# Reading a nanobody's interface with Hfq

We began with a 120-residue nanobody modelled against the strands and neighbouring loops of Hfq, an RNA-binding protein, here from unclassified Acidobacteriota. Every structure and outcome that follows was computed, and none was measured in an experiment.

The target sequence: MNEARPKNPNERPAEAVQDDFLNRLRREQTPVTVLLTDGSRLAGRVKSFDRFSILLESQGQEQLLFKHAIASIAPSPTKAT

The starting nanobody: QVQLQESGGGLVQAGGSLRLSCAASGSIYKISAGGWYRQAPGKQRELVAAIVFTDATHYANSVKGRFTISRDNAANTVYLQMNSLKPEDTAVYYCNVEDRRSPDYREDYWGQGTQVTVSS

Structure prediction before any mutation:
């Protein structure tokens, strides 16, 4: 029974690590591949994010992704040139 | 510092409605996202509804079509309109507010929780 926890669920280390990762991806404009929970993949760059969502930009188009629909997000393999 | 004041909970009969409010006060800069979570006794807390920085919304499947999240940034308040309430909606409801001061800095605040009890 995990809820003897009465309260305000404050800081969790996992959220701080996620924020650091997403901030780095956004600041560096790292190309990323997003794997969605339905198995599909999206490529782009993180433009911004909040607690629940990530705004991904690809080829001038923006796409809002809710984090619950994301299985993973990672840097894409880079250029071959 | 930011404080959240949750209100609007209470006891209601099945089929009834409640509107929860979560008002942020203090040194808040800009609400960028808001959410409502709930936790029933013996269960894990679950996300019920979220409104994100684009005003897009997300709902748990169990509440779609019945609950509506909204916000009024001029009032620094996030709302949850709960219609067609069922006994299984009985829980303590917690609001979450994200204050984003810059692209790199966000702070999350949580309310103390408000009890919603739906009697059959």
């Amino acid at each position: 029974m995990n809820e003897a926890r009465p309260k305000n669920p404050n800081e969790r280390p996992a959220e701080a690590v996620q924020d650091d990762f997403l901030n780095r991806l956004r600041r560096e404009q790292t190309p990323v591949t997003v794997l969605l929970t339905d198995g599909s993949r999206l490529a782009g760059r993180v433009k911004s994010f909040d607690r629940f969502s990530i705004l991904l930009e690809s080829q001038g188009q923006e796409q809002l992704l809710f984090k619950h629909a994301i299985a993973s997000i990672a840097p894409s393999p880079t250029k071959a040139t | 510092q930011v404080q959240l004041q949750e209100s609007g909970g209470g006891l209601v009969q099945a089929g009834g409605s409640l509107r929860l409010s979560c008002a942020a006060s203090g040194s808040i800069y800009k609400i960028s996202a808001g959410g409502w979570y709930r936790q029933a006794p013996g269960k894990q807390r679950e996300l019920v509804a979220a409104i994100v920085f684009t005003d897009a919304t997300h709902y748990a499947n169990s509440v779609k079509g019945r609950f509506t999240i909204s916000r009024d940034n001029a009032a620094n308040t996030v709302y949850l309109q709960m219609n067609s309430l069922k006994p299984e909606d009985t829980a303590v409801y917690y609001c979450n507010v994200e204050d984003r001061r810059s692209p790199d800095y966000r702070e999350d605040y949580w309310g103390q929780g408000t009890q919603v009890t739906v009697s059959s």

The binder's CDR2 lay over a largely hydrophobic patch formed by target F52, L55, L64 and F66. Binder Y37, N96, E98 and D108 gathered around target R51, while CDR3 also reached out to pair charges with target D19, R26 and R27. Each trial mutated the best binder so far, which I'll call the incumbent.

## CDR2 and the target's D50–F52 segment

Trial 1 introduced V52S and R106S, and with them the complex was predicted to be more stable. Binder V52 had touched target D50, F52, S53 and F66, and serine kept only F66. Binder R106 had formed a salt bridge with target D19 while sitting near the positive target R51, and its replacement made no lasting contact. Relief of repulsion or crowding may have outweighed the losses, though the contacts alone did not explain the gain. Both mutations were carried forward.

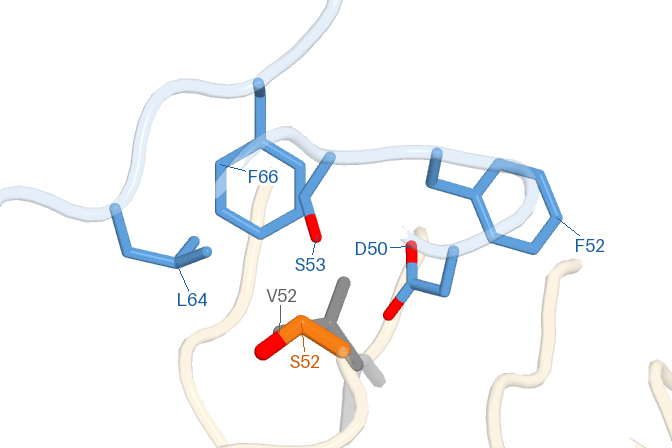
V52S beside target D50, F52, S53, L64 and F66, with the old side chain gray, the new one orange and target residues blue. Each close-up shows one of several predicted models, with close polar atoms joined by dashes; the text follows the consensus of the predictions, so the two can differ.

Trial 2 brought A33L and R100F, following which the binder was expected to bind far more weakly. Binder A33 had rested against target D50 and F52, and R100 had hydrogen-bonded to the backbone of target F49. The variant could not be placed reliably. Leucine may have been too large for the alanine's space, and a phenylalanine side chain could not have donated that hydrogen bond.

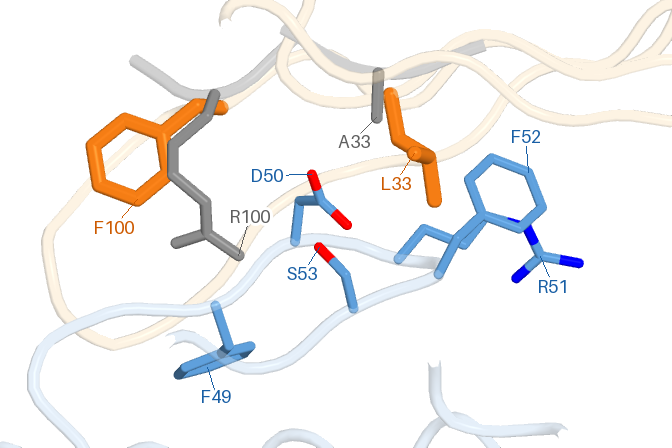
A33L and R100F, laid onto the earlier pose, with target F49, D50, R51 and F52.

For trial 3, A33K with E98H, the computed verdict on binding was much worse. Binder E98 had lain against target D50 and R51 and hydrogen-bonded to the latter's backbone. No dependable pose emerged, so I can only infer that histidine disturbed this fit, or that lysine crowded the site and brought positive charge too near target R51.

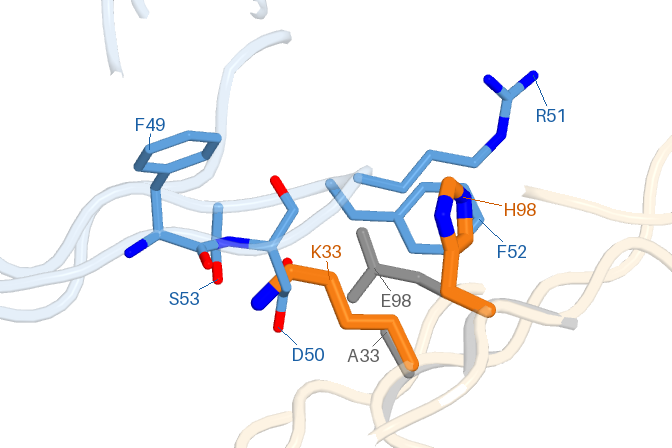
A33K and E98H, superimposed on the earlier pose, beside target F49 through S53.

Trial 4 combined T57M and R100M, and its predicted affinity came out far behind the incumbent's. Binder T57 had only grazed target F66, whereas R100 had held the backbone of target F49. The variant's position was uncertain. Methionine offered length without a hydrogen-bond donor, a plausible cost at position 100, although T57M could also have contributed.

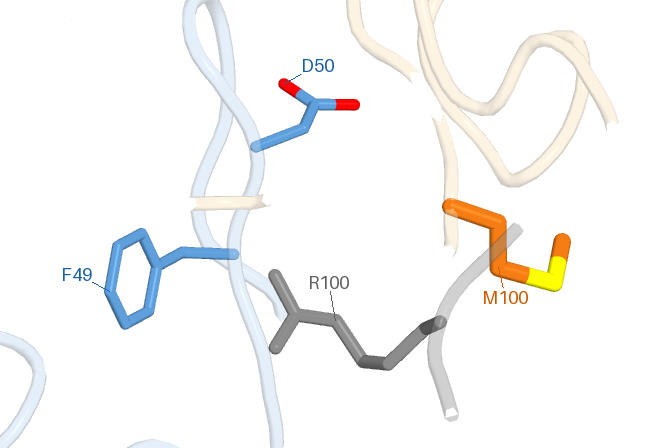
R100M next to target F49 and D50.

In trial 5 we modelled F53Y and E98D, which appeared to impair binding severely. Binder F53 had nestled among target S48, F49, D50, L55 and L64. In a shifted pose, tyrosine hydrogen-bonded to target S48 and held on to D50, but lost the hydrophobic partners. The shorter binder D98 still reached the backbone of target R51. Perhaps a new polar bond was poor compensation for burying the ring.

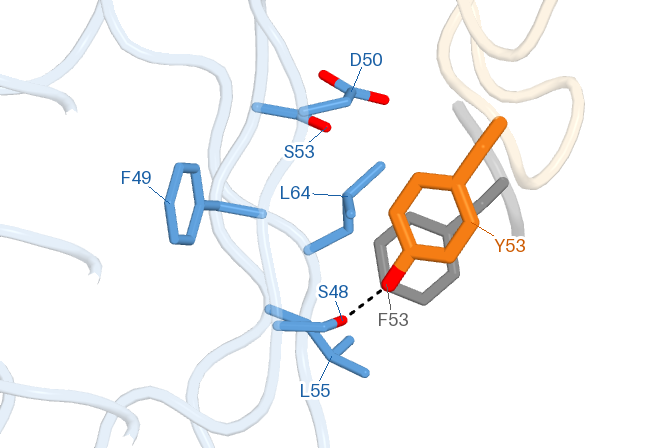
F53Y among target S48, F49, D50, L55 and L64.

## The CDR3 flank and the aromatic patch

The trial 6 variant, D104E with D108L, was predicted to bind more avidly than the incumbent. Binder E104 kept the salt bridges to target R26 and R27 and the backbone hydrogen bond with N23, against which it now also packed. Binder D108 had by then only brushed target R51. Leucine lay against target E15, V17 and R51, and its backbone paired with that of E15. A nonpolar side chain probably suited the valine and the carbon stems of its charged neighbours. Both mutations were kept.

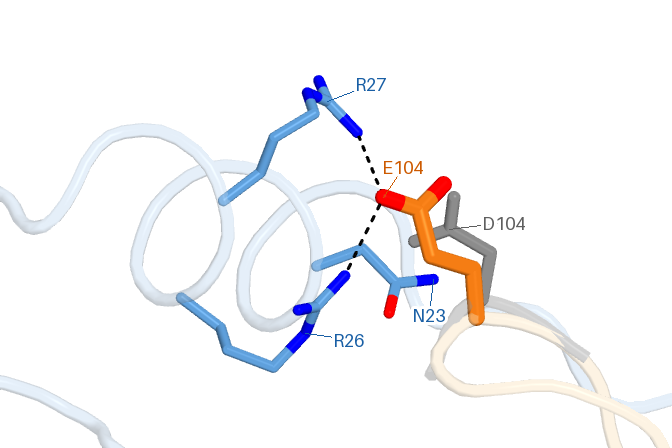
D104E with target N23, R26 and R27, the old binder laid onto the new pose.

Given S52L and H58S in trial 7, the complex was expected to be far less stable. Binder S52 had been touching target L64 and F66, while H58 had leaned on target F66 and hydrogen-bonded to H68. There was no trustworthy pose to inspect, but adding bulk at one site and removing a ring at the other could each have unseated CDR2.

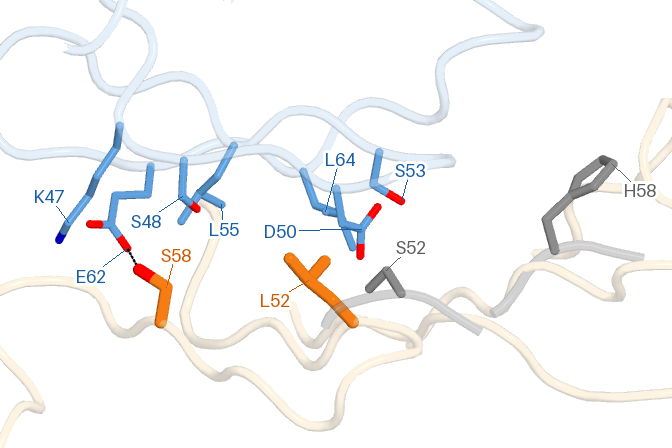
S52L and H58S, shown with target S48, D50, S53, L55 and L64.

Following A50P and E104D in trial 8, the nanobody was predicted to bind more strongly. Binder A50 had touched only target F52, and proline reached F66 as well. Returning binder position 104 to aspartate preserved its contacts, while N96 lost its packing against target R51. The compact proline ring meeting both aromatics seemed the likelier source of the gain, though it was never tried alone. This variant became the incumbent.

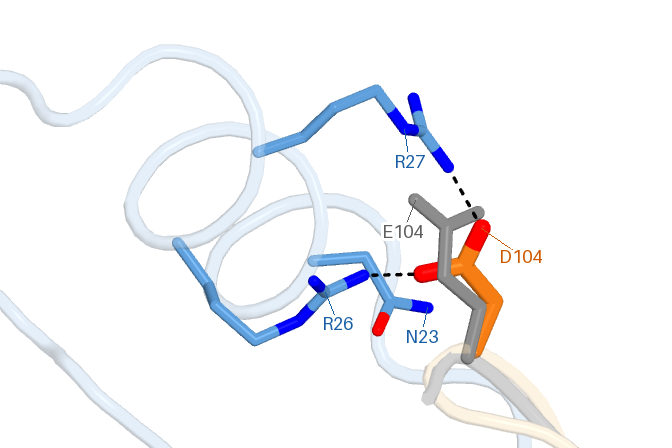
E104D facing target N23, R26 and R27.

Trial 9 tried S52V and L108D, and the modelled verdict was sharply worsened binding. Binder S52 had contacted target L64, and L108 had covered target E15, V17 and R51. The variant found no convincing placement, possibly for want of the leucine's packing. Yet both residues had been present in the starting design, so their effect may have depended on the surrounding sequence.

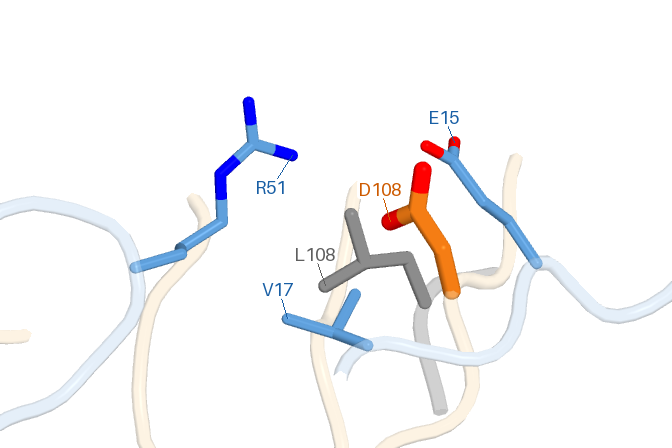
L108D, overlaid on the earlier pose, with target E15, V17 and R51.

Trial 10 paired F53R with Y105F, and its computed affinity fell far behind the incumbent's. Binder F53 had occupied its site by target F49, L55 and L64, and Y105 had rested on target A16. With no reliable pose, the explanation remained an inference: putting a charge among hydrophobic residues looked more disruptive than removing a tyrosine hydroxyl.

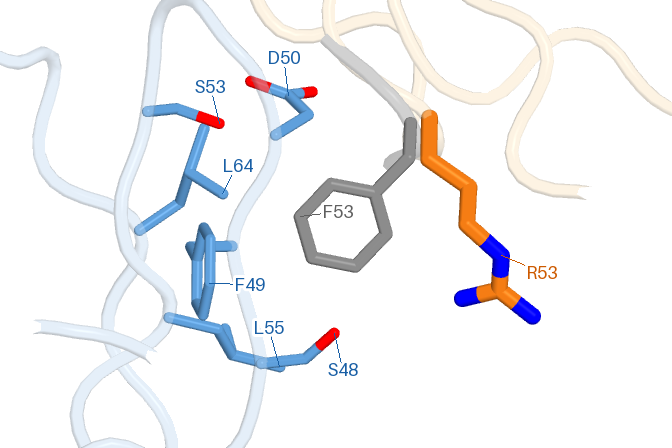
F53R, laid onto the earlier pose, among target F49, D50, L55 and L64.

## Around the target's A14–V17 stretch and L64

Trial 11 modelled P50S and L108E, and these appeared to weaken binding greatly. Binder S50 retained target F52 but lost F66, and binder S52, T54 and A56 all came away from target L64. Binder E108 gained a salt bridge with target R51, but gave up the packing on V17 and the backbone bond to E15, whose negative charge now lay close. The new ion pair evidently did not cover the combined losses.

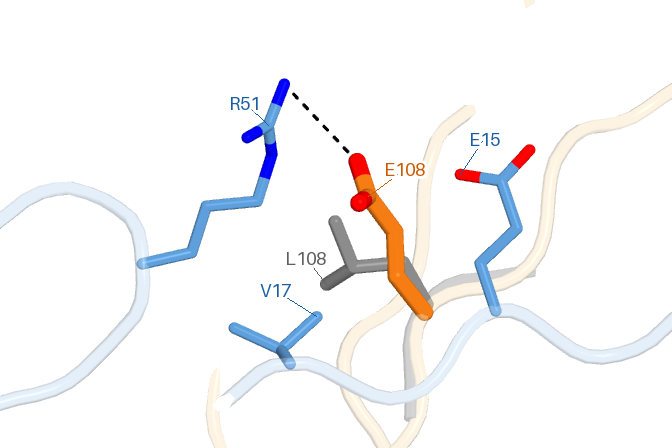
L108E beside target E15, V17 and R51.

With S106R and L108D, the trial 12 variant was expected to bind less avidly than the incumbent. By this stage, binder S106 had a backbone hydrogen bond with target V17, alongside that between binder L108 and target E15. Both vanished as the pose moved. Binder R106 bridged to target D19 and binder D108 to target R51, but each also approached a like charge, target R51 and E15 respectively. Backbone pairing seemed worth more than salt bridges on this mixed-charge surface.

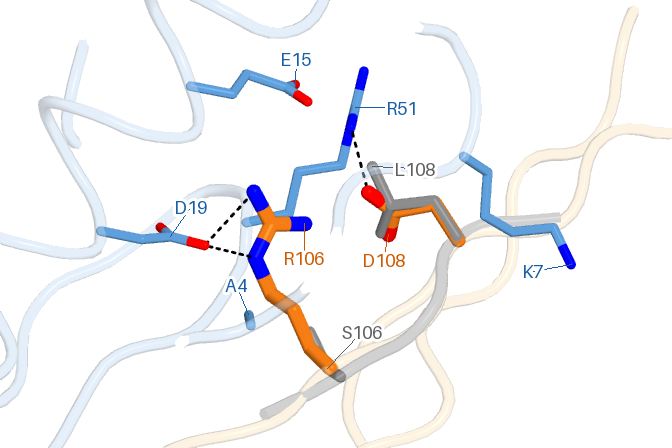
S106R and L108D with target E15, D19 and R51, the old binder superimposed on the new pose.

Once the binder acquired S52Y and Y109G in trial 13, the predicted complex was much less stable. Binder S52 had sat against target L64, and Y109 against target A14. The new arrangement could not be resolved with confidence. Tyrosine may have overfilled position 52, while glycine removed a packing side chain and may have loosened CDR3.

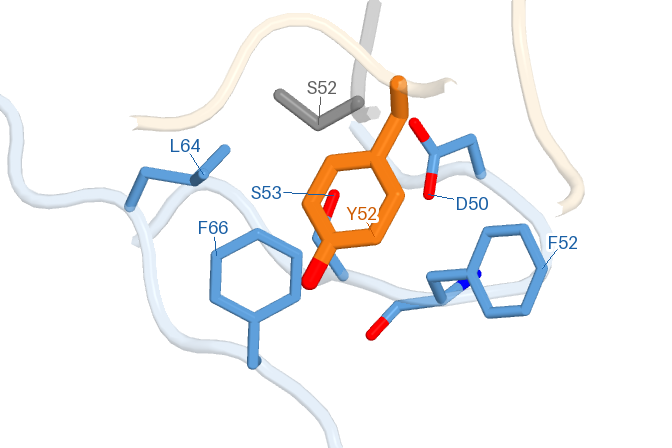
S52Y, placed on the earlier pose, with target D50, F52, L64 and F66.

After P50L and Y105V in trial 14, the nanobody was computed to bind far more weakly. Binder L50 still touched target F52 and F66, but V105 lost target A16 and the pose shifted. Binder Y37 and N96 lost their hydrogen bonds to target R51, although binder E98 gained a salt bridge to it, and binder L47 left target F52. The larger leucine may have kept its own contacts by displacing its neighbours.

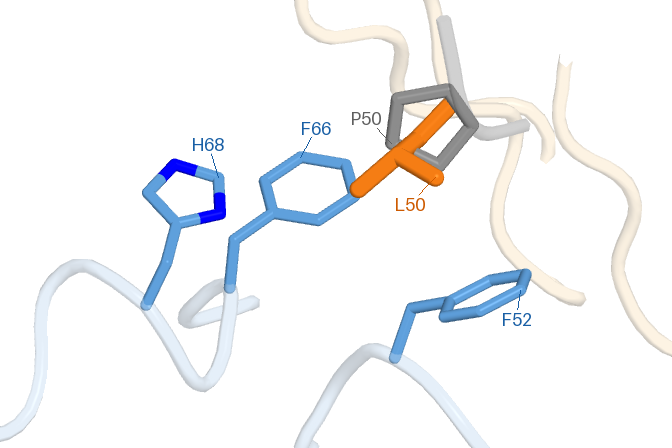
P50L near target F52, F66 and H68.

For S106A and E107Y in trial 15, the predicted verdict was roughly steady binding. Binder A106 kept the backbone bond to target V17, suggesting that the serine hydroxyl was dispensable. Binder Y107 added target A16 to the existing A14 contact, and binder V2 and L4 paired backbones with target R12 and N10. Why these additions brought no clear benefit was not apparent, and the incumbent stayed.

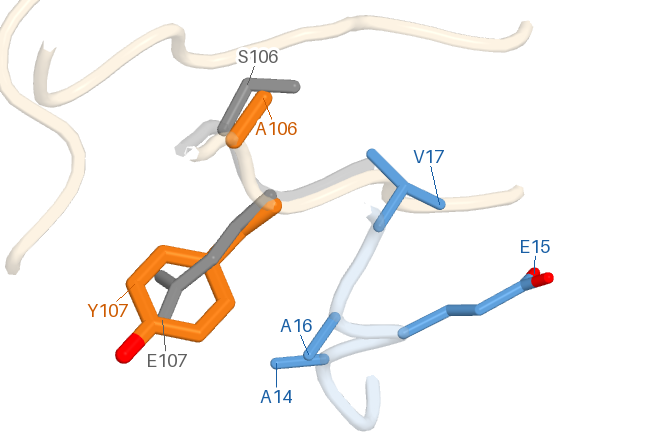
S106A and E107Y along target A14, E15, A16 and V17.

Trial 16 made R100K and L108D, and its modelled affinity came out behind the incumbent's. Lysine preserved the hydrogen bond to the backbone of target F49. Aspartate formed a salt bridge with target R51 but lost E15 and V17, while binder Y105 and S106 released target A16 and V17. That pattern suggested that L108 helped hold this stretch of CDR3 in place, though a cost from the lysine could not be excluded.

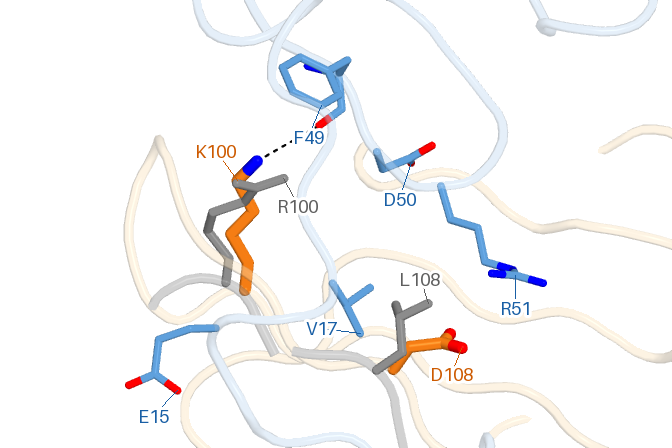
R100K and L108D with target E15, V17, F49, D50 and R51.

## The whole interface

The best design overall came from trial 8 and carried A50P, V52S, R106S and D108L. It had a confidently modelled interface and was predicted to bind far better than the start.

Its sequence: QVQLQESGGGLVQAGGSLRLSCAASGSIYKISAGGWYRQAPGKQRELVAPISFTDATHYANSVKGRFTISRDNAANTVYLQMNSLKPEDTAVYYCNVEDRRSPDYSELYWGQGTQVTVSS

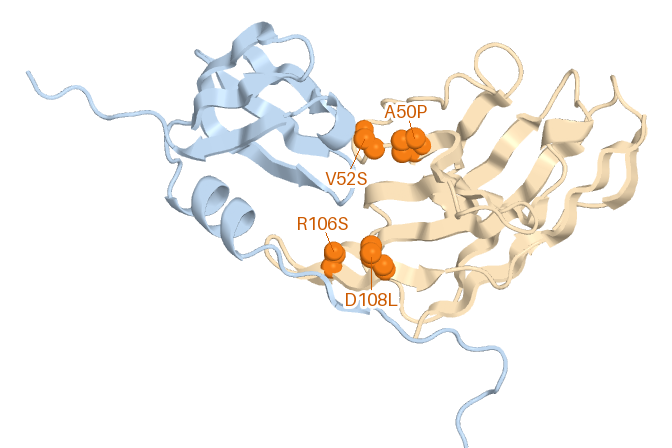
The final complex, with the target pale blue, the binder pale orange and side chains that differ from the start as orange spheres.

So what did this target want? Mutations came in pairs, so the preferences at single positions remained inferences. Over the target's hydrophobic patch, the predictions favored compact binder residues, namely alanine at 33, proline at 50 and serine at 52, together with phenylalanine at 53 and the histidine ring at 58.

They also favored keeping binder Y37, N96 and E98 as polar partners for target R51, a hydrogen-bond donor at 100 for the backbone of target F49, and either acidic residue at 104 for target R26 and R27. Along target E15 to V17, they preferred backbone pairing, with a small binder residue at 106 and leucine at 108.

The changes to avoid, by these predictions, were bulk at binder positions 33, 50 and 52, added polarity at 53, nonpolar replacements at 100, and charges at 106 or 108 that gained a salt bridge at the expense of packing and backbone hydrogen bonds.